# Designing a nanobody against CbiX, mutation by mutation

Our target is CbiX, a bacterial protein of cobalamin biosynthesis. The site we are looking at is a largely helical surface, where charged side chains lie next to nonpolar ones, bordered by strands and loops.

The target sequence, which may be a single domain of the protein: MQAFLLIDHGSRRKEANALLNDVVSQVKARIGEGAIVEPAHMEIAEPTIAQGFARCVEQGASIIVAHPFMLAPGRHVREDLPRLVAEAAESHQGVRFVLAGPLGTHHGVIDAVVERCGSALAAAQD

The starting nanobody: DVQLVESGGGLVQAGGSLRLSCAASGFTFSSYDMYWGRQAPGKGREWVSGIISDDDSTAYASSVKGRFTISRDNAKNTLYLQMNNLKPEDTALYYCAKTLDPFGFDLYWGQGTQVTVSS

Predicted structure:
Amino acid sequence: MQAFLLIDHGSRRKEANALLNDVVSQVKARIGEGAIVEPAHMEIAEPTIAQGFARCVEQGASIIVAHPFMLAPGRHVREDLPRLVAEAAESHQGVRFVLAGPLGTHHGVIDAVVERCGSALAAAQD
Amino acid sequence: DVQLVESGGGLVQAGGSLRLSCAASGFTFSSYDMYWGRQAPGKGREWVSGIISDDDSTAYASSVKGRFTISRDNAKNTLYLQMNNLKPEDTALYYCAKTLDPFGFDLYWGQGTQVTVSS
Repeated sequence: MQAFLLIDHGSRRKEANALLNDVVSQVKARIGEGAIVEPAHMEIAEPTIAQGFARCVEQGASIIVAHPFMLAPGRHVREDLPRLVAEAAESHQGVRFVLAGPLGTHHGVIDAVVERCGSALAAAQD
Repeated sequence: DVQLVESGGGLVQAGGSLRLSCAASGFTFSSYDMYWGRQAPGKGREWVSGIISDDDSTAYASSVKGRFTISRDNAKNTLYLQMNNLKPEDTALYYCAKTLDPFGFDLYWGQGTQVTVSS
């Protein structure tokens, strides 16, 4: 049983943290019934990486894909994220993890940029 | 072609030390984050340590912190793992890895070198 743990930086603003919950919901809907997808924040906000990892395990995950929901992780993320996920995994015997890549320049990201800019241009012409 | 070739494993008694090496070729070594991982008998592969290309900042799994030291020699295209105060639970196949791109976490893994720690 696999799970996706979607991880952002965390924010003092709850609206920013809630955006990740919306992403999780939409990813679950895309995957379909029975999907294990949980949010986590590296710092500041709950759920923490440890809490999100545990929620995946509680739902029956034996392998957890940790995805940085970020365009391009900076050096602090690249330094800390593997450690934090590895520490979370230490409490769960028999559960493995892998790190997935960030959003980066994925085609979907580029399509969203083009669409957002086009919509703004259209609105300005009104 | 990217190649990562680990060496330096072996049989060692508890409390002993080993130094693993990973010879890298086929890419600009200094531009990529590098990791060590390990796979113990009956367990999945786990992350052990990483070193960041920007400033050689390092990070360690809590189980090895204070005992293991990751380092790199960009002139020799070689990654190292110095393992001190070895314990039987450190017995594993040790892999080095590079990120597939400078900003990602998707990994290219080497073949591994066996470390066996006897009591």

Residues are numbered sequentially along each chain, not by an antibody scheme. Nothing here is measured: the structures and the effects on binding are all computational predictions.

In the starting model, the binder's D33 and D54 form salt bridges with target R78, and its D55 pairs with target R75. Binder I52 rests against target R78 and E79, while framework W47 covers target P82, R83, A86 and F97. From CDR3, F105 sits among target P68, P73, V77, R78, L81, P82 and L99. Each step begins from the best design so far and is compared with it.

## Step 1: A59→W

We begin in CDR2 with A59→W, and predicted affinity stays about the same. Alanine only grazes target E79 and R83, whereas tryptophan lies against both and against P82. Meanwhile, binder W47 trades target A86 for L99. The added contact brings no clear benefit, so we keep the starting design.

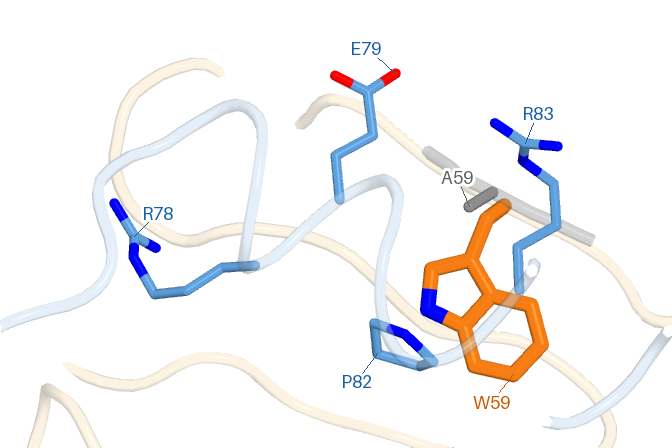
A59→W near target R78, E79, P82 and R83, with the old side chain in gray, the new one in orange and target residues in blue. In every panel, a dashed line is a polar contact in that particular model; a bond that most other predictions lack is treated as absent in the text.

## Step 2: P102→I

P102→I, in the binder's CDR3, is predicted to be tolerated, with no gain. Proline and isoleucine both merely brush target R78, which suggests that this side chain contributes little to the interface. Proline stays.

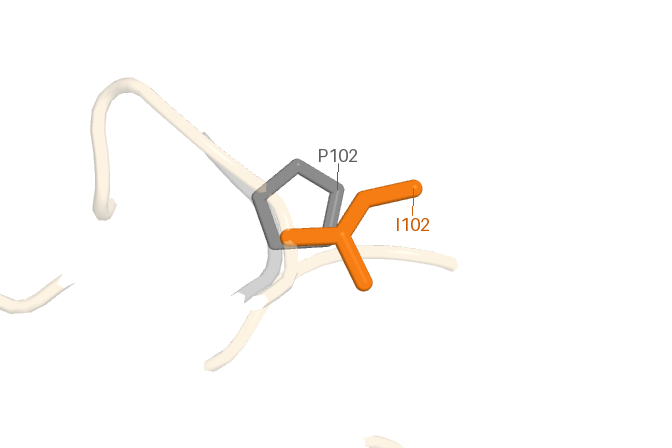
The binder's P102→I, with no target residue near enough to be drawn.

## Step 3: I52→K

With I52→K in CDR2, the nanobody is predicted to bind more weakly. Isoleucine leans on target R78 and E79, but the lysine variant cannot be placed reliably, so we have no new contacts to read. A positive charge beside R78 may be unwelcome, as may the loss of a branched nonpolar shape. We keep isoleucine.

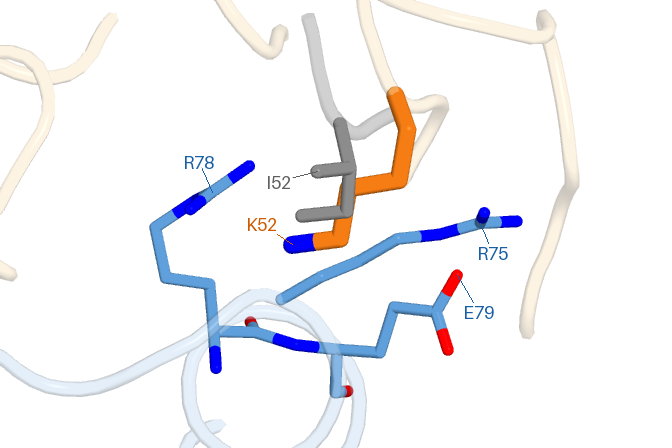
I52→K beside target R75, R78 and E79.

## Step 4: I52→T

At the same position, I52→T decreases predicted affinity, and the model finds no dependable arrangement for the complex. Threonine is uncharged, so repulsion cannot explain both results. A likelier common cause is the loss of isoleucine's nonpolar fit against target R78 and E79. This mutation is dropped too.

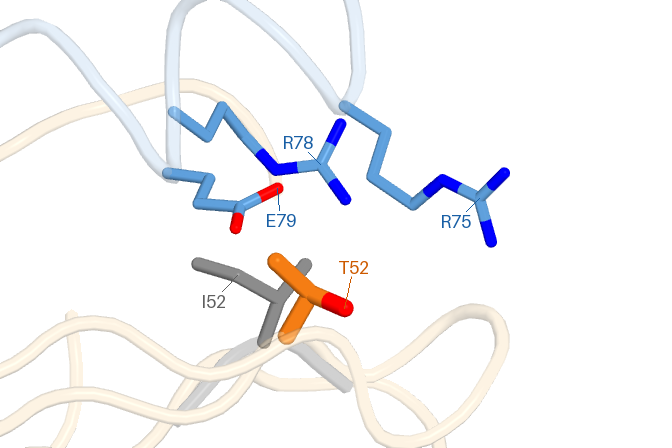
I52→T with target R75, R78 and E79.

## Step 5: D55→F + G104→A + F105→Y

The combination D55→F + G104→A + F105→Y is computed to be unfavorable. Beforehand, binder D55 pairs with target R75, binder G104 skims target P102, and binder F105 occupies its mostly nonpolar patch. Afterwards, the binding mode is uncertain. Burying a tyrosine hydroxyl could be costly, but we cannot separate the three mutations, and none is kept.

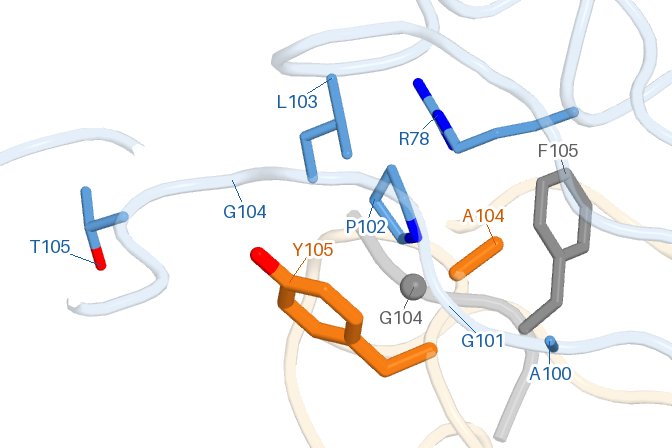
The binder's F105→Y + G104→A, laid onto the earlier design's pose, near target R78, A100, G101 and P102.

## Step 6: D106→E

With D106→E in CDR3, the modelled interface improves. Aspartate donates no hydrogen bond but accepts one from the backbone of target G101; glutamate instead rests against that residue, and binder Y35 gains contact with target P82. The charge is unchanged, so the extra length may let the binder settle more comfortably. We carry E106 forward.

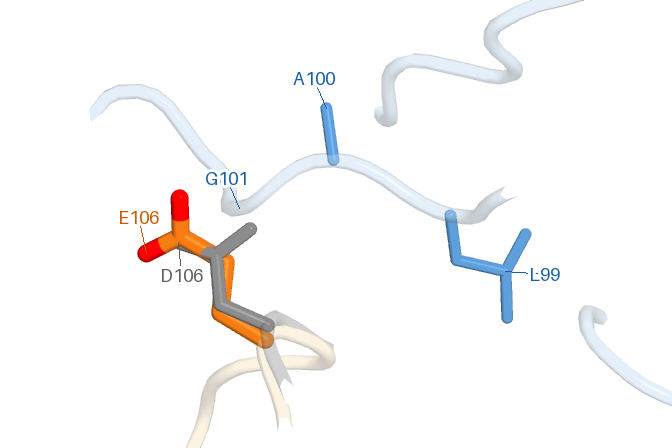
D106→E next to target L99, A100 and G101.

## Step 7: S57→Y

Back in CDR2, S57→Y leaves predicted affinity essentially unchanged. Serine scarcely reaches target R75 and E79, while tyrosine lies against E79. However, binder D55 now sits close to that same negative residue, and repulsion may offset the new contact. We stay with the design from step 6.

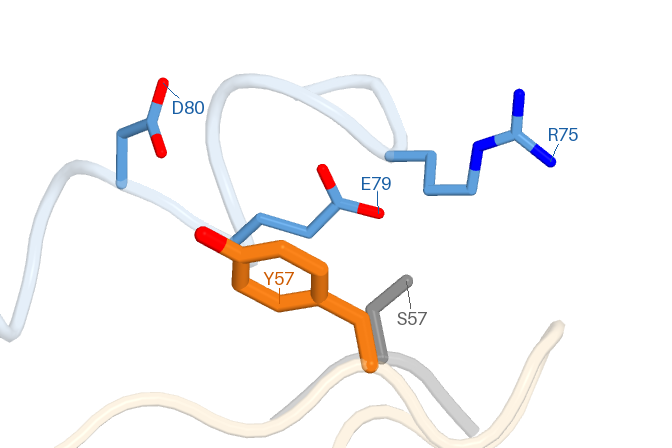
S57→Y near target R75, E79 and D80.

## Step 8: D54→K

D54→K, also in CDR2, is predicted to be severely damaging. Aspartate contacts target R75 and forms a salt bridge with R78; with lysine, no trustworthy complex emerges. Putting a positive charge next to these arginines plausibly turns attraction into repulsion. D54 stays.

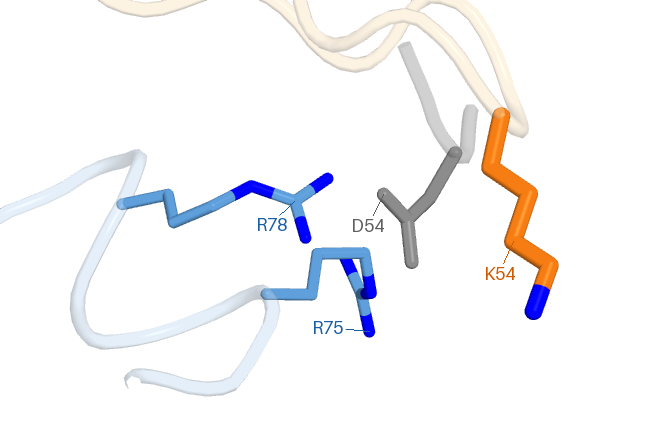
D54→K beside target R75 and R78.

## Step 9: D54→F

With D54→F, predicted affinity again decreases sharply, and the binder's position is unresolved. Phenylalanine adds no positive charge, so the shared problem appears to be losing the carboxylate beside target R75 and R78, although both replacements are also larger. We retain aspartate.

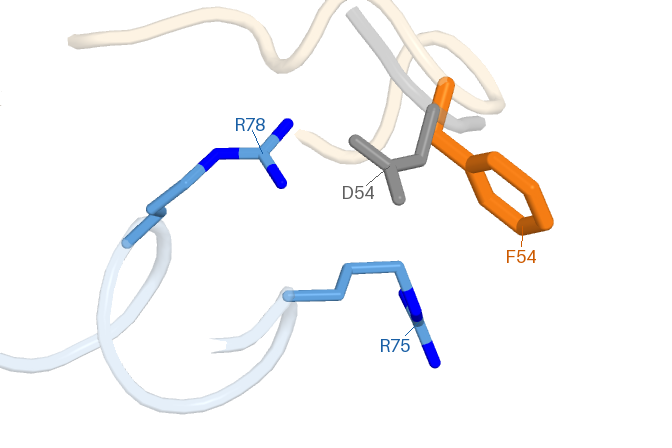
D54→F with target R75 and R78.

## Step 10: D55→N

One residue along, D55→N is computed to be neutral. The salt bridge with target R75 gives way to a glancing contact, apparently at little net cost. Notice that a salt bridge in a model need not be an important one. The best design so far is unchanged.

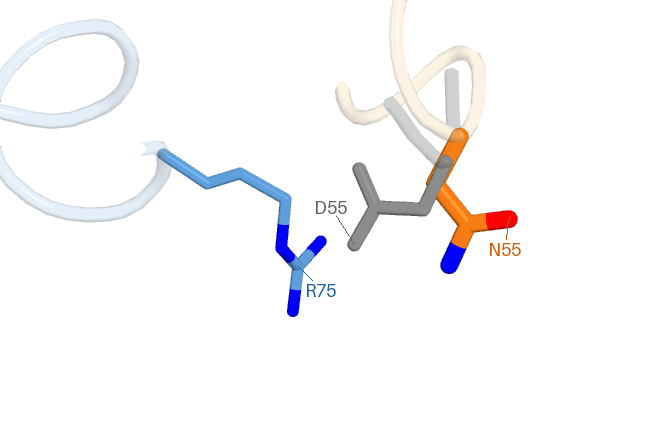
D55→N near target R75.

## Step 11: I52→Y + D55→Y + A59→W

Under I52→Y + D55→Y + A59→W, the modelled interface deteriorates greatly. Aromatic rings replace the isoleucine against target R78 and E79, the aspartate paired with target R75 and the alanine near target E79, and the variant has no reliable placement. Steps 3 and 4 make position 52 a suspect, but this step does not isolate it. We discard the set.

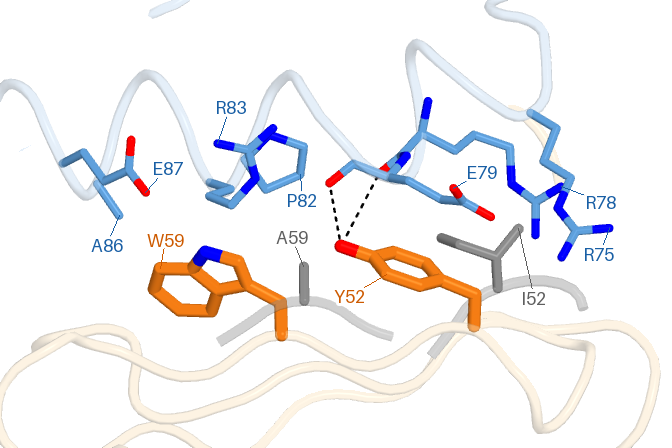
I52→Y + A59→W among target R75, R78, E79, P82, R83 and A86.

## Step 12: S57→Y + A59→W + F103→G

With S57→Y + A59→W + F103→G, the nanobody is predicted to bind much more tightly. Where serine and alanine hardly reached the helix, Y57 now lies against target E79 and hydrogen-bonds to R83, and W59 covers target P82, R83 and A86. Binder W47 gives up target R83 and gains F97 and L99, while binder D55 comes close to the like charge of target E79. In CDR3, F103 only skimmed target P73, R78 and P102, and glycine keeps just a faint contact with R78.

Neither aromatic mutation helped alone, and F103→G has no separate test. The rings may cooperate, the glycine may relax CDR3, or both. All three mutations go forward.

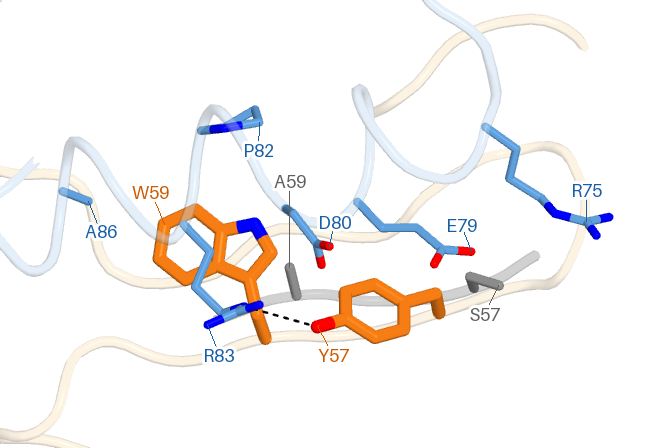
A59→W + S57→Y along target R75, E79, D80, P82, R83 and A86.

## Step 13: Y35→L + D55→T + E106→G

Y35→L + D55→T + E106→G is computed to be highly unfavorable. Before the change, binder Y35 lightly touches target R78 and P82, D55 pairs with target R75, and E106 rests on target A100 and G101. The variant cannot be positioned with confidence. Losing the glutamate that helped in step 6 may contribute, though the other mutations could too. None is adopted.

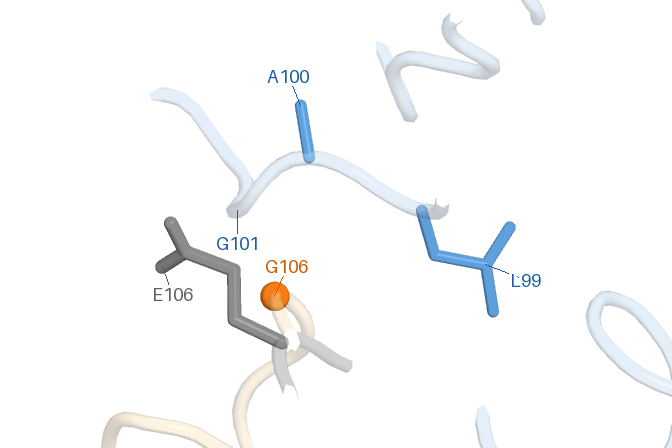
E106→G beside target L99, A100 and G101.

## Step 14: D55→G

D55→G increases predicted affinity. Aspartate was paired with target R75 but also lay near the negative target E79; glycine makes no lasting contact. Binder D54 now shifts its salt bridge from target R78 to R75, in place of its earlier packing against R75.

Relief of repulsion is one possible reason. Asparagine also removed the charge without a gain, but in an earlier design that lacked this close approach to E79. Glycine's backbone freedom may matter as well. G55 joins the best design so far.

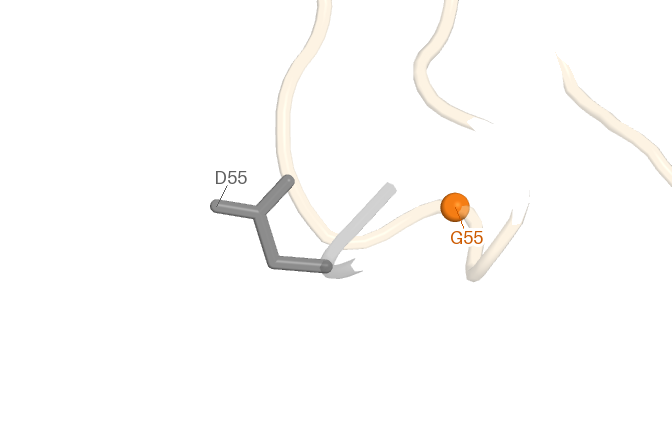
D55→G, with the old binder laid onto the new pose and no target residue close enough to be drawn.

## Step 15: D33→E

In CDR1, D33→E is predicted to be strongly damaging. Both acids form a salt bridge with target R78, but binder I52 loses its contact with that arginine. Perhaps the longer side chain holds R78 in a less suitable position, though the contacts hardly explain so large an effect. We keep D33.

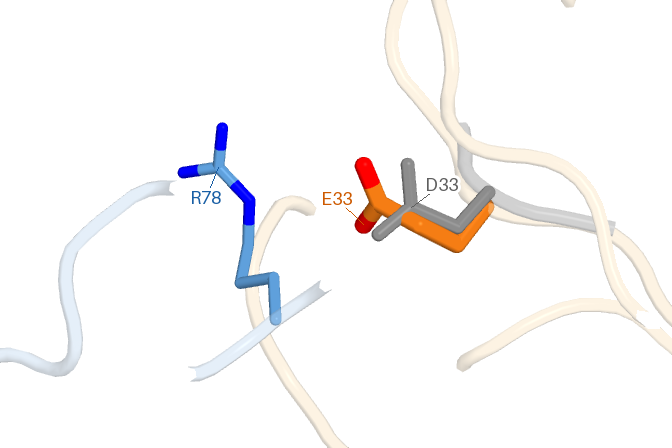
D33→E with target R78.

## Step 16: Y57→L + G103→N + F105→L

With Y57→L + G103→N + F105→L, the design is predicted to bind far more weakly. The mutations remove the tyrosine that engages target E79 and R83, replace a flexible glycine near target R78, and shrink the side chain in the nonpolar patch. Any of these could matter, and there is no dependable structure to help us choose. We set them aside.

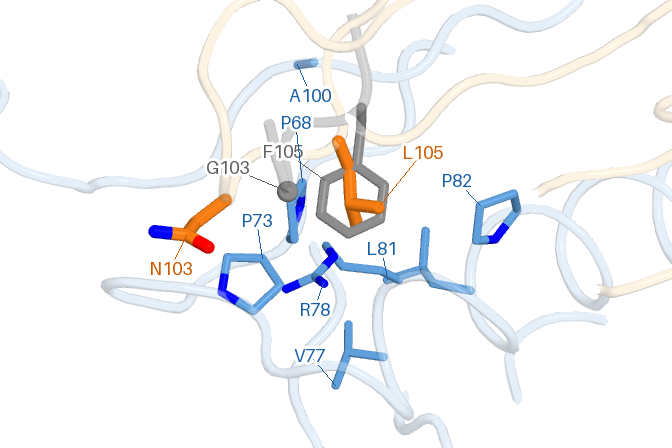
F105→L + G103→N among target P68, P73, V77, R78, L81, P82 and A100.

## Step 17: D56→E

D56→E, in CDR2, makes no appreciable difference to predicted affinity. Either acid only brushes target R75, so extra length seems to matter little at this edge of the interface. Aspartate remains.

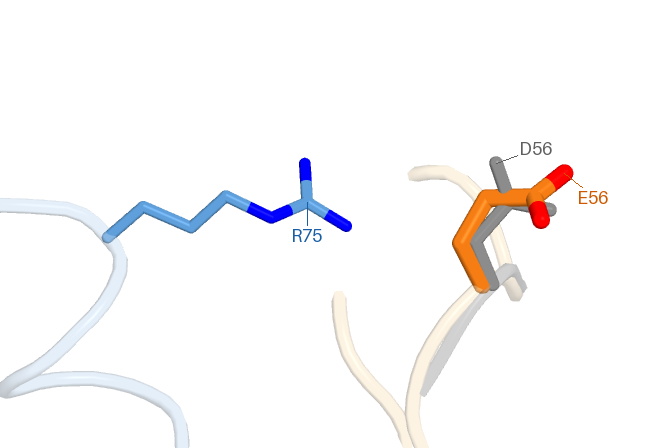
D56→E near target R75.

## Step 18: I52→R

I52→R brings a large decrease in predicted affinity. Isoleucine's fit against target R78 and E79 is replaced by a complex the model cannot settle. As with lysine and threonine, losing that nonpolar fit is a plausible cause, perhaps compounded here by bulk and positive charge. Isoleucine stays.

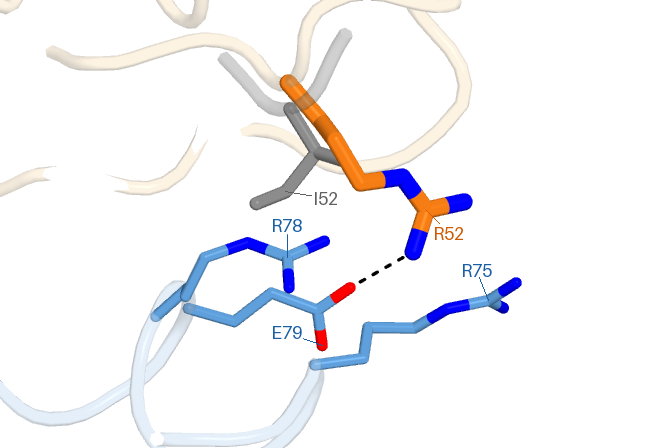
I52→R beside target R75, R78 and E79.

## The resulting design

The best design overall comes from step 14 and carries D55→G + S57→Y + A59→W + F103→G + D106→E. It is predicted to bind much more tightly than the starting nanobody, and its interface is modelled with confidence.

Its sequence: DVQLVESGGGLVQAGGSLRLSCAASGFTFSSYDMYWGRQAPGKGREWVSGIISDGDYTWYASSVKGRFTISRDNAKNTLYLQMNNLKPEDTALYYCAKTLDPGGFELYWGQGTQVTVSS

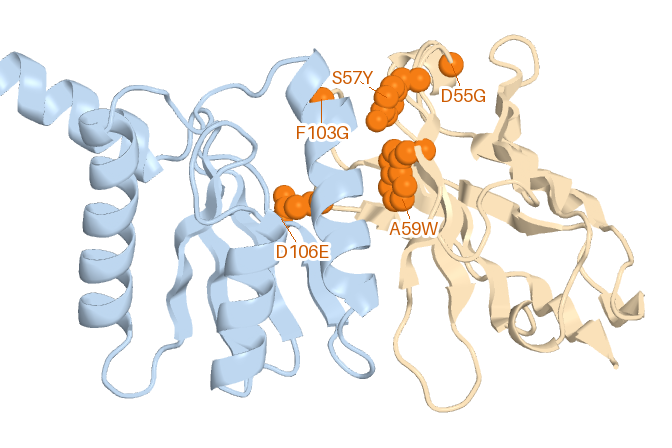
The whole final complex, with the target in pale blue, the binder in pale orange and the side chains that differ from the start as orange spheres.

## What this target wants from a binder

Around target R75 and R78, the predictions favor aspartates at binder positions 33 and 54, with a nonpolar isoleucine at 52. Further along the helix, they favor binder Y57 and W59 over target E79, P82, R83 and A86, a benefit seen only together with glycine at binder position 103. They also prefer glycine at 55, and glutamate at 106 against target A100 and G101.

The rest of the modelled interface rests on binder F105 in its largely nonpolar patch, Y35 against target P82, W47 against target P82, F97 and L99, and S62 hydrogen-bonded to target E90. None of these is mutated alone, so their importance is inferred mainly from their contacts.

The predictions argue against lengthening binder D33, replacing D54 with a basic or aromatic residue, and putting a basic or small polar side chain at 52. In short, they favor preserving the close fit around the target's R75 and R78 while extending aromatic contact along the helix.